Learning what a binder needs against a DUF6265 domain-containing protein

The target is a DUF6265 domain-containing protein from Sphingomonadales.

Target sequence: MRRFLVAAAALASAPAAAADFAWMSGCWQQTREDRWTEECWTVPRAGQLMGSGRSGDASGVRSFEFMRIAPGEDGVPVFWGAPGGSPAVPFRQVSTGAREVVFENPVHDFPTRVRYWRDGETLNAEISGREGTKSMSWRFVRM

Starting binder, the first template: MSGLTERQRRFVERFVRRFRAAVDANDKAALRRLERELQAFADSGEASLAFYEALWDALFEIHKAQGGPPMSASKVVGLFVRLRREYEESQQ

The predicted pose of the binder on its target:
């Protein structure tokens, strides 16, 4: 696969509408071999979305997490992830596009980066470590 | 596993096998024991860059194969990343 240089065309335009992440809303699934993963997001209200994830196999649910996206104190969107009901870990938005968003927390152990984007009808997610090392990805379709 | 002492090699092989078993069984108590053992090995001063490199690929592939939700990363994986980072910083 060839890498394309993404030329940053910095067109100064009117401020973009606040990202509302509606393109993430809905329930999404991936099945690989004997494992399934699900992730659901509410429609946004004032920039806030509530999310849930879980995974398992034929015998049942093996793991879950709760998530939230909401404006931080300075108005910049923050993703909070709470695997297994553990205290939520915040990741601050560092970039966004029409149907893409990247959140980072450089002081977290792993992951330090969470990315979501749409590709056609899919919702895609990726987590990775510092400098993009060691990544995991999901390709979800609507349930 | 080139570049490892015999003690490092034995630790890596045993740790990886037990991590796979604990993940497969969803055994939280075993996972917590593994965290303590990894911390103790790092604290002993026996870890090296070669040790962390040998362990990392195996741990990450086991975690990746589990296929959980995006933020369900194992605490063992998180601990590993922190310990390796601290080791690398201590070598500067």
């Amino acid at each position: 696969m060839r890498r394309f240089l993404v030329a940053a065309a910095a067109l100064a335009s009117a401020p973009a509408a606040a990202a509302d992440f509606a393109w993430m809303s809905g329930c999404w699934q991936q099945t690989r071999e004997d494992r399934w993963t699900e992730e659901c997001w509410t429609v946004p209200r004032a920039g806030q979305l509530m999310g849930s994830g879980r995974s398992g196999d034929a015998s049942g649910v093996r793991s879950f997490e709760f998530m939230r996206i909401a404006p931080g104190e300075d108005g910049v969107p923050v993703f909070w992830g709470a695997p297994g009901g553990s205290p939520a870990v915040p990741f601050r938005q560092v970039s966004t596009g029409a149907r893409e968003v990247v959140f980072e927390n450089p002081v977290h152990d792993f992951p330090t980066r969470v990315r979501y984007w749409r590709d056609g009808e899919t919702l895609n997610a990726e987590i990775s470590g510092r400098e993009g090392t060691k990544s995991m990805s999901w390709r979800f379709v609507r349930m | 596993m080139s570049g490892l002492t015999e003690r490092q090699r034995r630790f890596v092989e045993r740790f990886v096998r037990r991590f796979r078993a604990a993940v497969d069984a969803n055994d939280k108590a075993a996972l917590r024991r593994l965290e303590r053992e990894l911390q103790a090995f790092a604290d002993s001063g026996e870890a090296s860059l070669a040790f962390y490199e040998a362990l990392w690929d195996a741990l990450f592939e086991i975690h990746k194969a589990q296929g959980g939700p995006p933020m369900s990363a194992s605490k063992v994986v998180g601990l590993f990343v922190r310990l390796r980072r601290e080791y690398e910083e201590s070598q500067q």

Every structure here is a computer model, and whether a substitution strengthens, weakens or preserves binding was likewise judged by computation, not by measurement.

Problem: Begin in the middle of the binder's helix 3, where F60 lies against the target's F110, K134, S135 and M136. The first mutant carries F60K, trading an aromatic ring for a charged chain. True or false: F60K would cost the binder some of its binding to the target.

Solution: True; a large loss of binding is predicted, and the template stands. The model finds no reliable placement for K60, so its new contacts cannot be read. The likely reason is that lysine gives up the aromatic surface and brings a positive charge close to the target's own K134.

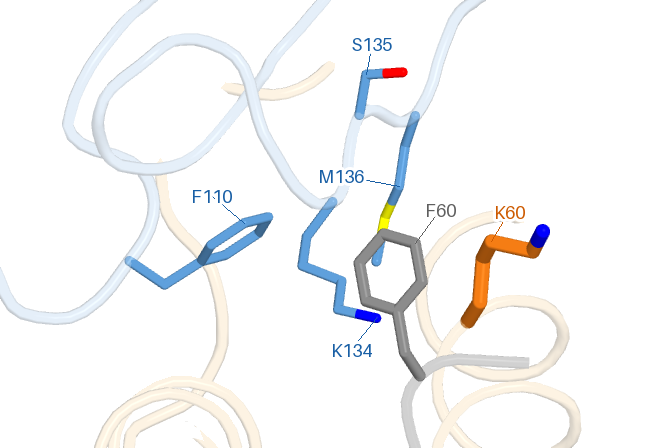
Close-up of F60K, with the old side chain in gray, the new one in orange and the target's F110, K134, S135 and M136 in blue. Only one of the repeated predictions is pictured each time, with dashes for its possible hydrogen bonds; only those that persist from model to model count as bonds in the text.

Problem: Near the end of the binder's helix 1, D24 makes a hydrogen bond through its backbone to the target's R62. D24E keeps the negative charge and lengthens the side chain. With respect to the target, would you kindly let me know whether the D24E variant is predicted to be an improvement on the template?

Solution: No, it is predicted to be roughly equal, and the template is kept. E24 makes the same backbone hydrogen bond to R62. That contact does not depend directly on the side chain, which probably explains why so mild a change matters little.

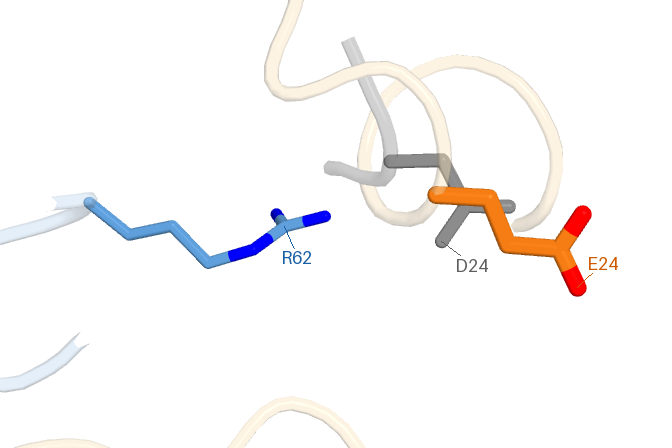
Close-up of D24E beside the target's R62.

Problem: One step along helix 1 is A25, a small residue that only just reaches the target's R62. The substitution is A25Y, which puts a large aromatic side chain in its place. Can the A25Y variant out-bind the template?

Solution: No, it is predicted to fall short, and the template does not change. Y25 has no dependable position in the model, so there are no new contacts to report. Size is the plausible culprit: a spot that holds alanine may have little room for a tyrosine.

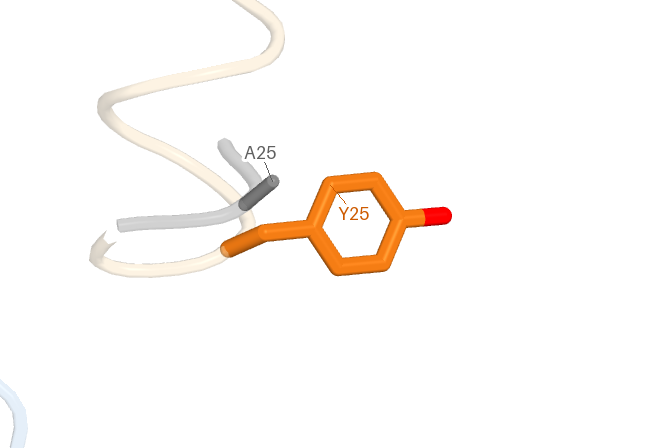
Close-up of A25Y, where no target residue is near enough to be drawn.

Problem: Now go to the binder's helix 4. R85 forms a salt bridge with the target's D109, but it also sits near R130, another positive charge. R85Y removes the attraction and the repulsion together. Verdict on R85Y?

Solution: Detrimental, by prediction; the template remains. Y85 is not placed with any confidence. The result suggests that the pairing with D109 is worth more than relief from R130, since tyrosine carries no positive charge to offer the aspartate.

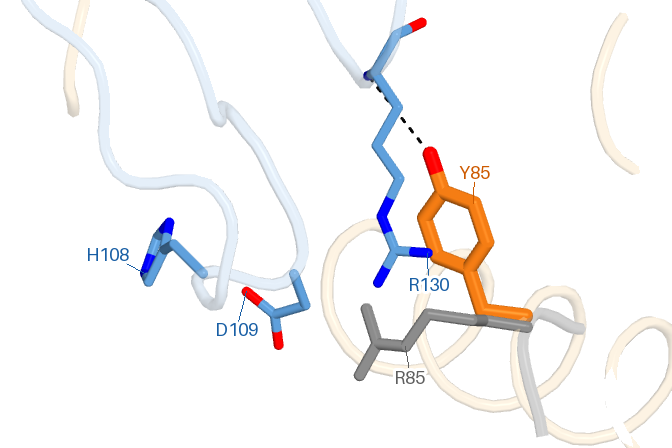
Close-up of R85Y, with the target's H108, D109 and R130.

Problem: Also on helix 4 is G78, which has no side chain and merely comes near the target's D109 and F110. G78Q gives this position a polar side chain of some length. What happens to binding if we go with G78Q?

Solution: It improves, according to the prediction, and the G78Q mutant becomes the new template. The Q78 side chain hydrogen-bonds to the backbone of F110 and also rests against that residue. Presumably the gain comes from having a side chain that can reach the target where there was none.

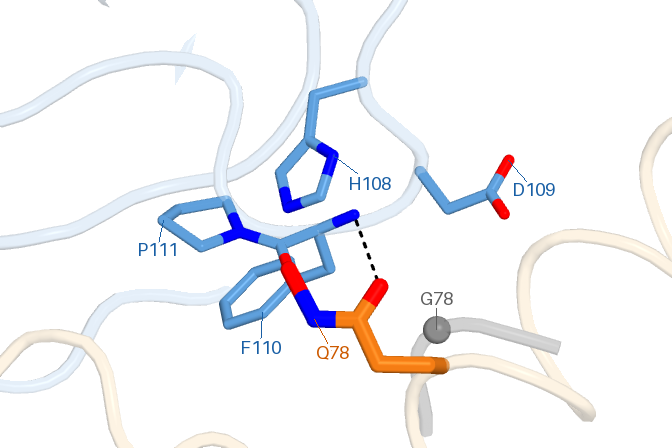
Close-up of G78Q, with the target's H108, D109, F110 and P111.

Problem: The next mutant carries three substitutions. D57E, on helix 3, replaces a residue salt-bridged to the target's K134. H63Q, on the same helix, replaces one lying against M136. M71Q, in the loop before helix 4, replaces a methionine that touches E65, F79, G81, F91 and P111 and makes a backbone hydrogen bond to E65. True or false: D57E, H63Q and M71Q together would cost the binder some of its binding to the target.

Solution: True, binding is predicted to be lost, and the template stays. E57 still pairs with K134, and Q63 still meets M136. Q71 keeps only E65 and F79 from the old set, though it adds a hydrogen bond to Y116. Nearby, P70 now touches A125 and S72 hydrogen-bonds to E65. Putting a polar side chain among nonpolar neighbors may be what hurts, but no single substitution is isolated here.

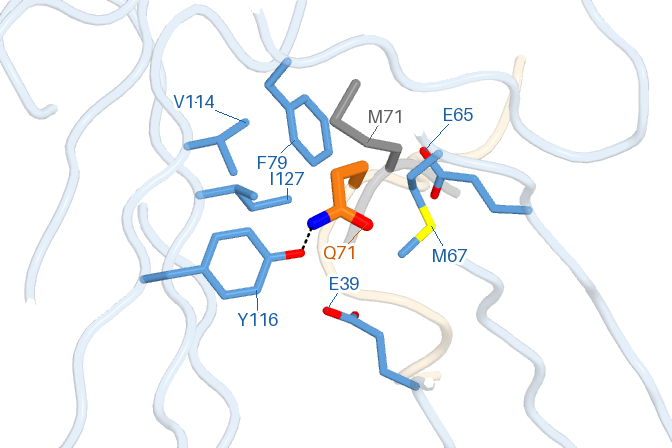
Close-up of M71Q, with the target's E39, E65, M67, F79, V114, Y116 and I127.

Problem: Stay at that loop position and make one change, M71P. The methionine has the same broad set of contacts as before, including its backbone hydrogen bond to E65. With respect to the target, would you kindly let me know whether the M71P variant is predicted to be an improvement on the template?

Solution: Yes, an improvement is predicted, and M71P is carried forward. The binder shifts on the target. P71 now meets F110, W56 reaches F110 as well, and the K64 side chain hydrogen-bonds to the backbone of S135. P69 exchanges G53, R54 and E65 for S63. A compact, nonpolar proline may suit the surface around F110, although the shift makes it hard to credit any one contact.

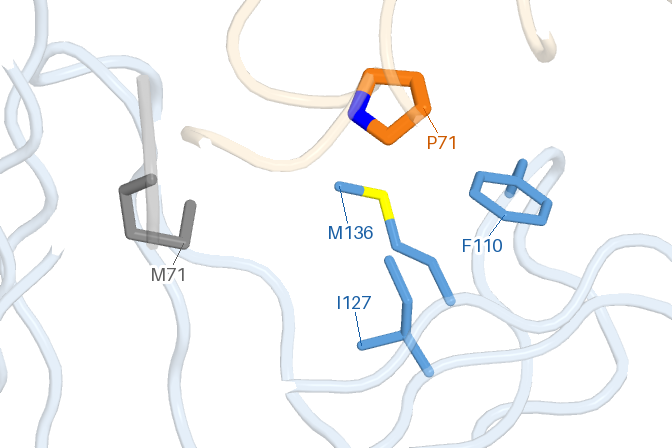
Close-up of M71P, the old binder laid onto the new pose, with the target's F110, I127 and M136.

Problem: Three substitutions again. P70W replaces a loop proline that lies on the target's W138. Q78Y replaces the glutamine, which in this template hydrogen-bonds to S86. R85N replaces the arginine that is salt-bridged to D109. Can the P70W, Q78Y and R85N variant out-bind the template?

Solution: No, it is predicted to fall far short, and the template is retained. None of the three new side chains is placed reliably. Losing the positive charge opposite D109 is a reasonable suspect, but the three changes arrive together and the blame cannot be divided.

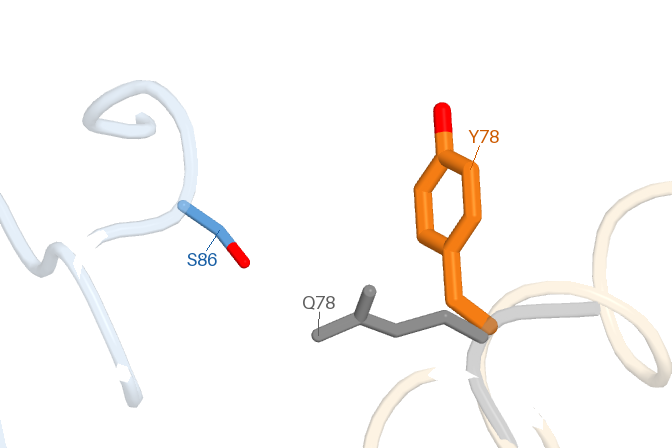
Close-up of Q78Y, the variant laid onto the earlier design's pose, with the target's S86.

Problem: This mutant combines D24E on helix 1 with H63F and Q66E on helix 3. D24 makes its backbone hydrogen bond to the target's R62, H63 is only slightly in contact with M136, and Q66 is only slightly in contact with R35. Verdict on D24E, H63F and Q66E?

Solution: Detrimental, and by a large predicted margin; the template stays in place. E66 does gain a salt bridge with R35, while F63 is no closer to M136 than before. E24 loses the backbone hydrogen bond and is left lightly near R35 and R62. K64 no longer bonds to S135, and P71 leaves F110. These losses point the right way, but they do not show which substitution is responsible or fully explain so large a drop.

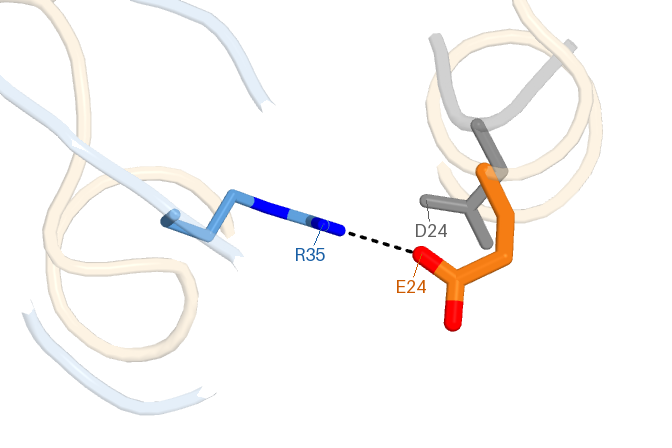
Close-up of D24E in the triple mutant, with the target's R35.

Problem: Next come R7K on helix 1, P69K in the loop and F80L on helix 4. R7 and F80 have no steady contact with the target, while P69 rests on S55 and S63. What happens to binding if we go with R7K, P69K and F80L?

Solution: It improves, the prediction says, and all three substitutions enter the template. K69 keeps S63 but not S55, and positions 7 and 80 still have no steady contact. Elsewhere K75 gains a hydrogen bond to S86 and V81 meets F110, while F60 leaves F110 and both K64 and Q78 lose their hydrogen bonds. With gains and losses this mixed, the contacts do not explain the improvement, and no one change earns the credit.

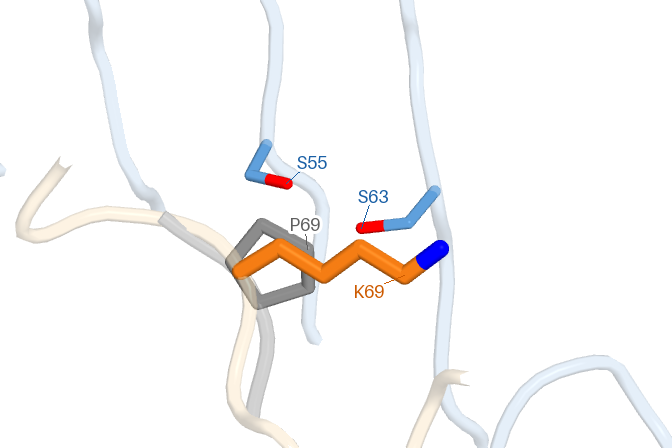
Close-up of P69K, with the target's S55 and S63.

Problem: Back to two familiar positions, plus one more. A25L enlarges the small residue near the target's R62. F60L replaces the ring lying against K134, S135 and M136. K75R, on helix 4, alters a lysine hydrogen-bonded to S86. True or false: A25L, F60L and K75R together would cost the binder some of its binding to the target.

Solution: True; much of the binding is predicted to be lost, and the template holds. None of the new side chains has a trustworthy position. Leucine is nonpolar but lacks the flat aromatic ring of F60, and position 25 again receives a bulkier residue. Either could contribute, yet the mutant cannot separate them.

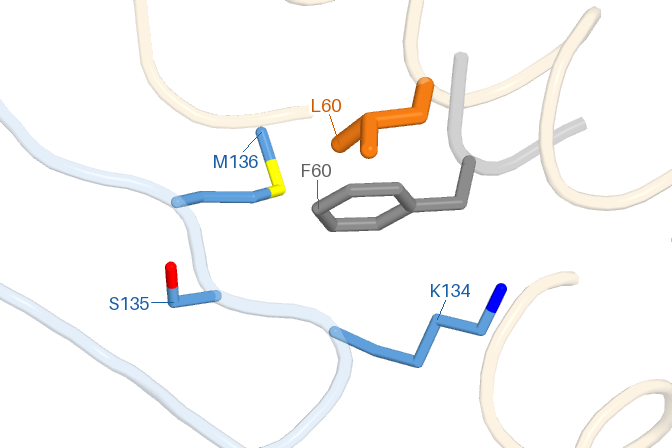
Close-up of F60L, with the target's K134, S135 and M136.

Problem: Consider K69R and S72Y in the loop, with Q78H on helix 4. K69 rests on the target's S63. S72 sits lightly near P83, F110, P111 and I127, and Q78 lightly near P83 and S86. With respect to the target, would you kindly let me know whether the K69R, S72Y and Q78H variant is predicted to be an improvement on the template?

Solution: No, a large step backward is predicted, and the template is unchanged. On paper there are gains: R69 forms salt bridges with E39 and E65, Y72 lies against P111 and I127, F60 regains F110, and K64 meets M136. H78 is only loosely near H108, D109 and F110. But the binder has shifted, and V23, N26 and G67 lose contacts with R62 or Q30. The bulk of tyrosine at 72 may force that shift, though the other two changes could share in it.

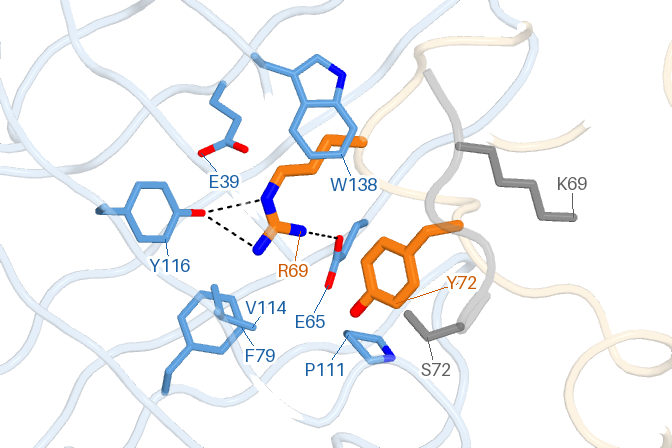
Close-up of K69R and S72Y, the old binder laid onto the new pose, with the target's E39, E65, F79, P111, V114, Y116 and W138.

Problem: Now take position 72 alone and go smaller. S72G strips away the little side chain that sits near the target's P83, F110, P111 and I127. Can the S72G variant out-bind the template?

Solution: No, the prediction has it falling short, and S72 stays in the template. G72 is near P83 only. Around it, the G67 backbone trades hydrogen bonds to Q30 and W138 for one to T37, and K69 moves onto G53 and R54. The likely cost is the loss of even a small side chain in this pocket of neighbors.

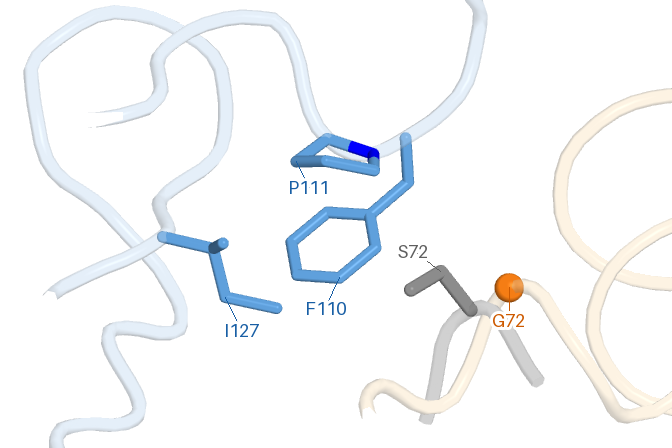
Close-up of S72G, with the target's F110, P111 and I127.

Problem: Q66E returns, this time by itself. Q66, toward the end of helix 3, is neutral and only grazes the target's R35. Verdict on Q66E?

Solution: Beneficial, as predicted, and Q66E joins the template. E66 forms a salt bridge with R62, and K64 again hydrogen-bonds to the backbone of S135. In exchange, the G67 backbone loses Q30 and K75 loses S86. A negative charge plausibly suits this spot because R35 and R62 are both close by.

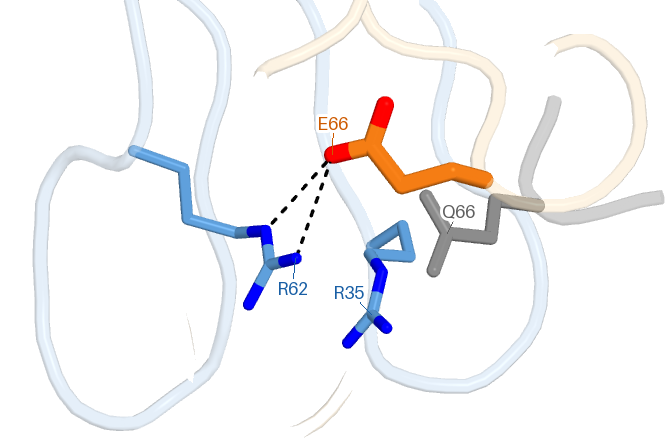
Close-up of Q66E, with the target's R35 and R62.

Problem: In the current template K69 is busy: salt bridges to the target's E39 and E65, a backbone hydrogen bond to S55, another hydrogen bond to Y116, and contact with W138 and F140. K69L replaces it, together with V77Q and R82F on helix 4. V77 has no steady contact, and R82 is lightly near D109. What happens to binding if we go with K69L, V77Q and R82F?

Solution: Binding gets much weaker, by prediction, and the template is kept. No new side chain is placed with confidence. The mutant gives up positive charge near acidic target residues at both 69 and 82, which may matter, but the contacts do not identify which substitution does the damage.

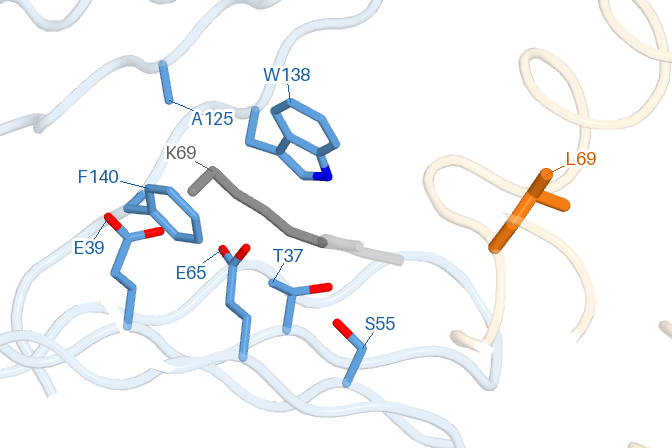
Close-up of K69L, the variant laid onto the earlier design's pose, with the target's T37, E39, S55, E65, A125, W138 and F140.

Problem: K69 is replaced once more, now by alanine. K69A comes with V23A, on helix 1, where V23 makes a backbone hydrogen bond to the target's R62, and with H63F, on helix 3, where H63 is only slightly in contact with M136. K69 has the same rich contacts as before. True or false: V23A, H63F and K69A together would cost the binder some of its binding to the target.

Solution: False; it is predicted to gain binding, and all three changes pass into the template. A23 keeps the backbone hydrogen bond, and F63 is still just near M136. A69 retains only loose proximity to S55, S63, M136 and W138. The G67 backbone regains Q30 but loses W138, and K28 loses its hydrogen bond to R62. The contact list looks poorer, so it does not explain the gain, nor can the gain be assigned to one substitution.

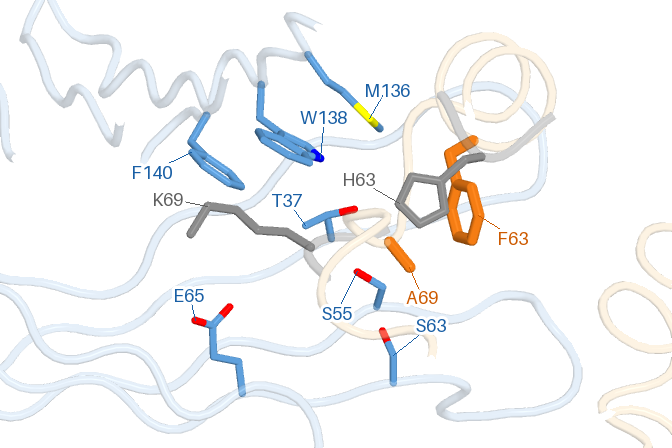
Close-up of K69A and H63F, with the target's T37, S55, S63, E65, M136, W138 and F140.

Problem: On helix 3, one turn before F60, W56 lies against the target's F110 and K134. W56L keeps a nonpolar side chain but a much smaller one. With respect to the target, would you kindly let me know whether the W56L variant is predicted to be an improvement on the template?

Solution: No, a step backward is predicted, and W56 remains. L56 is only loosely near K134. F60 moves onto F110 but leaves S135 and M136, and K64 loses its hydrogen bond to S135. New contacts from K28 to R62 and from E53 to K134 do not make up the difference. Leucine probably offers too little surface to replace the broad aromatic ring.

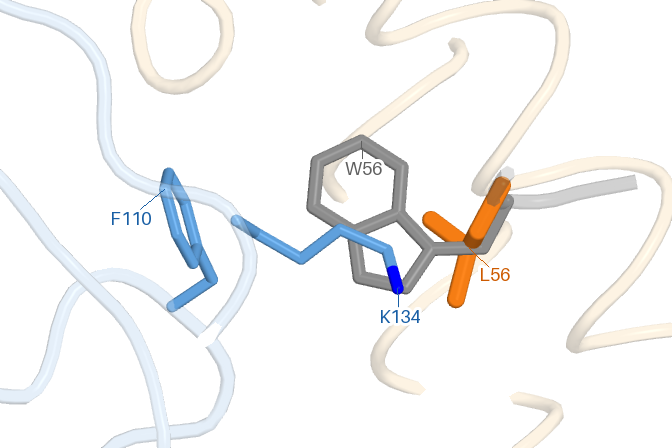
Close-up of W56L, with the target's F110 and K134.

Problem: At the start of helix 4, K75 is now just within reach of the target's S86. K75H swaps its long charged chain for a shorter ring. Can the K75H variant out-bind the template?

Solution: No, it ties, as far as the prediction can tell, and the template is retained. The H75 side chain gains a hydrogen bond to the backbone of G84. One added polar contact at this spot evidently does not change the modelled outcome; perhaps its value is small.

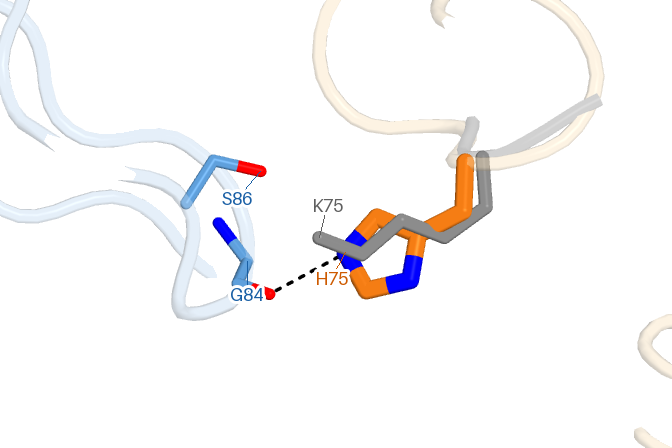
Close-up of K75H, with the target's G84 and S86.

Problem: Farther along helix 4, V81 lies against the target's D109 and F110. V81M substitutes a longer nonpolar side chain. Verdict on V81M?

Solution: Neutral, by prediction, so the template keeps V81. M81 touches the same two residues, D109 and F110. One nonpolar side chain seems to serve about as well as the other.

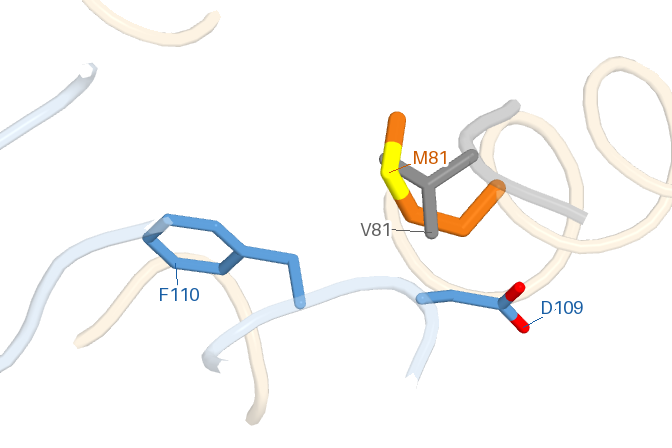
Close-up of V81M, with the target's D109 and F110.

That was the last mutant, so the template left standing is the overall best. It differs from the start by R7K, V23A, H63F, Q66E, P69A, M71P, G78Q and F80L, and it is predicted to bind far better than the starting design.

Final binder: MSGLTEKQRRFVERFVRRFRAAADANDKAALRRLERELQAFADSGEASLAFYEALWDALFEIFKAEGGAPPSASKVVQLLVRLRREYEESQQ

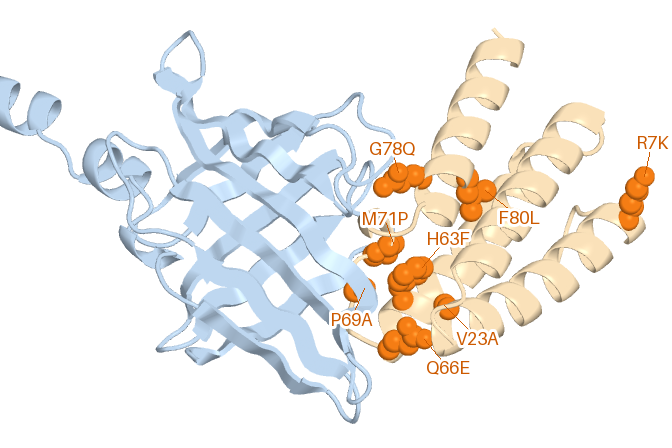
The whole final complex, with the target in pale blue, the binder in pale orange and the side chains that differ from the start as orange spheres.

What, then, does this target want from a binder? The predictions favor broad aromatic side chains on helix 3. W56 covers the target's F110 and K134, and F60 covers K134, S135 and M136. Leucine at 56 is predicted to be worse, as is lysine at 60; leucine at 60 appears only in a failing group, so that case is less certain.

Charge should answer charge. D57 pairs with the target's K134, E66 with R35 in the final model, and R85 with D109. Q66E helps when tested alone, even though it also appears in a failing triple. At 85, the predictions favor keeping arginine.

Some places call for restraint. Position 25 seems to want a small residue, as tyrosine fails there alone and leucine fails in company. Position 72 favors serine: glycine is worse, and tyrosine belongs to a failing group. In the loop, P71 meets F110 and M136, P70 lies on W138, and the backbones of G67 and G68 bond to Q30, T37 and W138. The backbones of A23 and D24 do the same for R62.

On helix 4, glutamine at 78 is favored over glycine, and a nonpolar residue at 81 suffices, whether valine or methionine. Position 69 stays unsettled, since it changed only alongside others, and its richest set of contacts was given up in a mutant predicted to be better. Counting contacts is therefore no substitute for testing each substitution alone.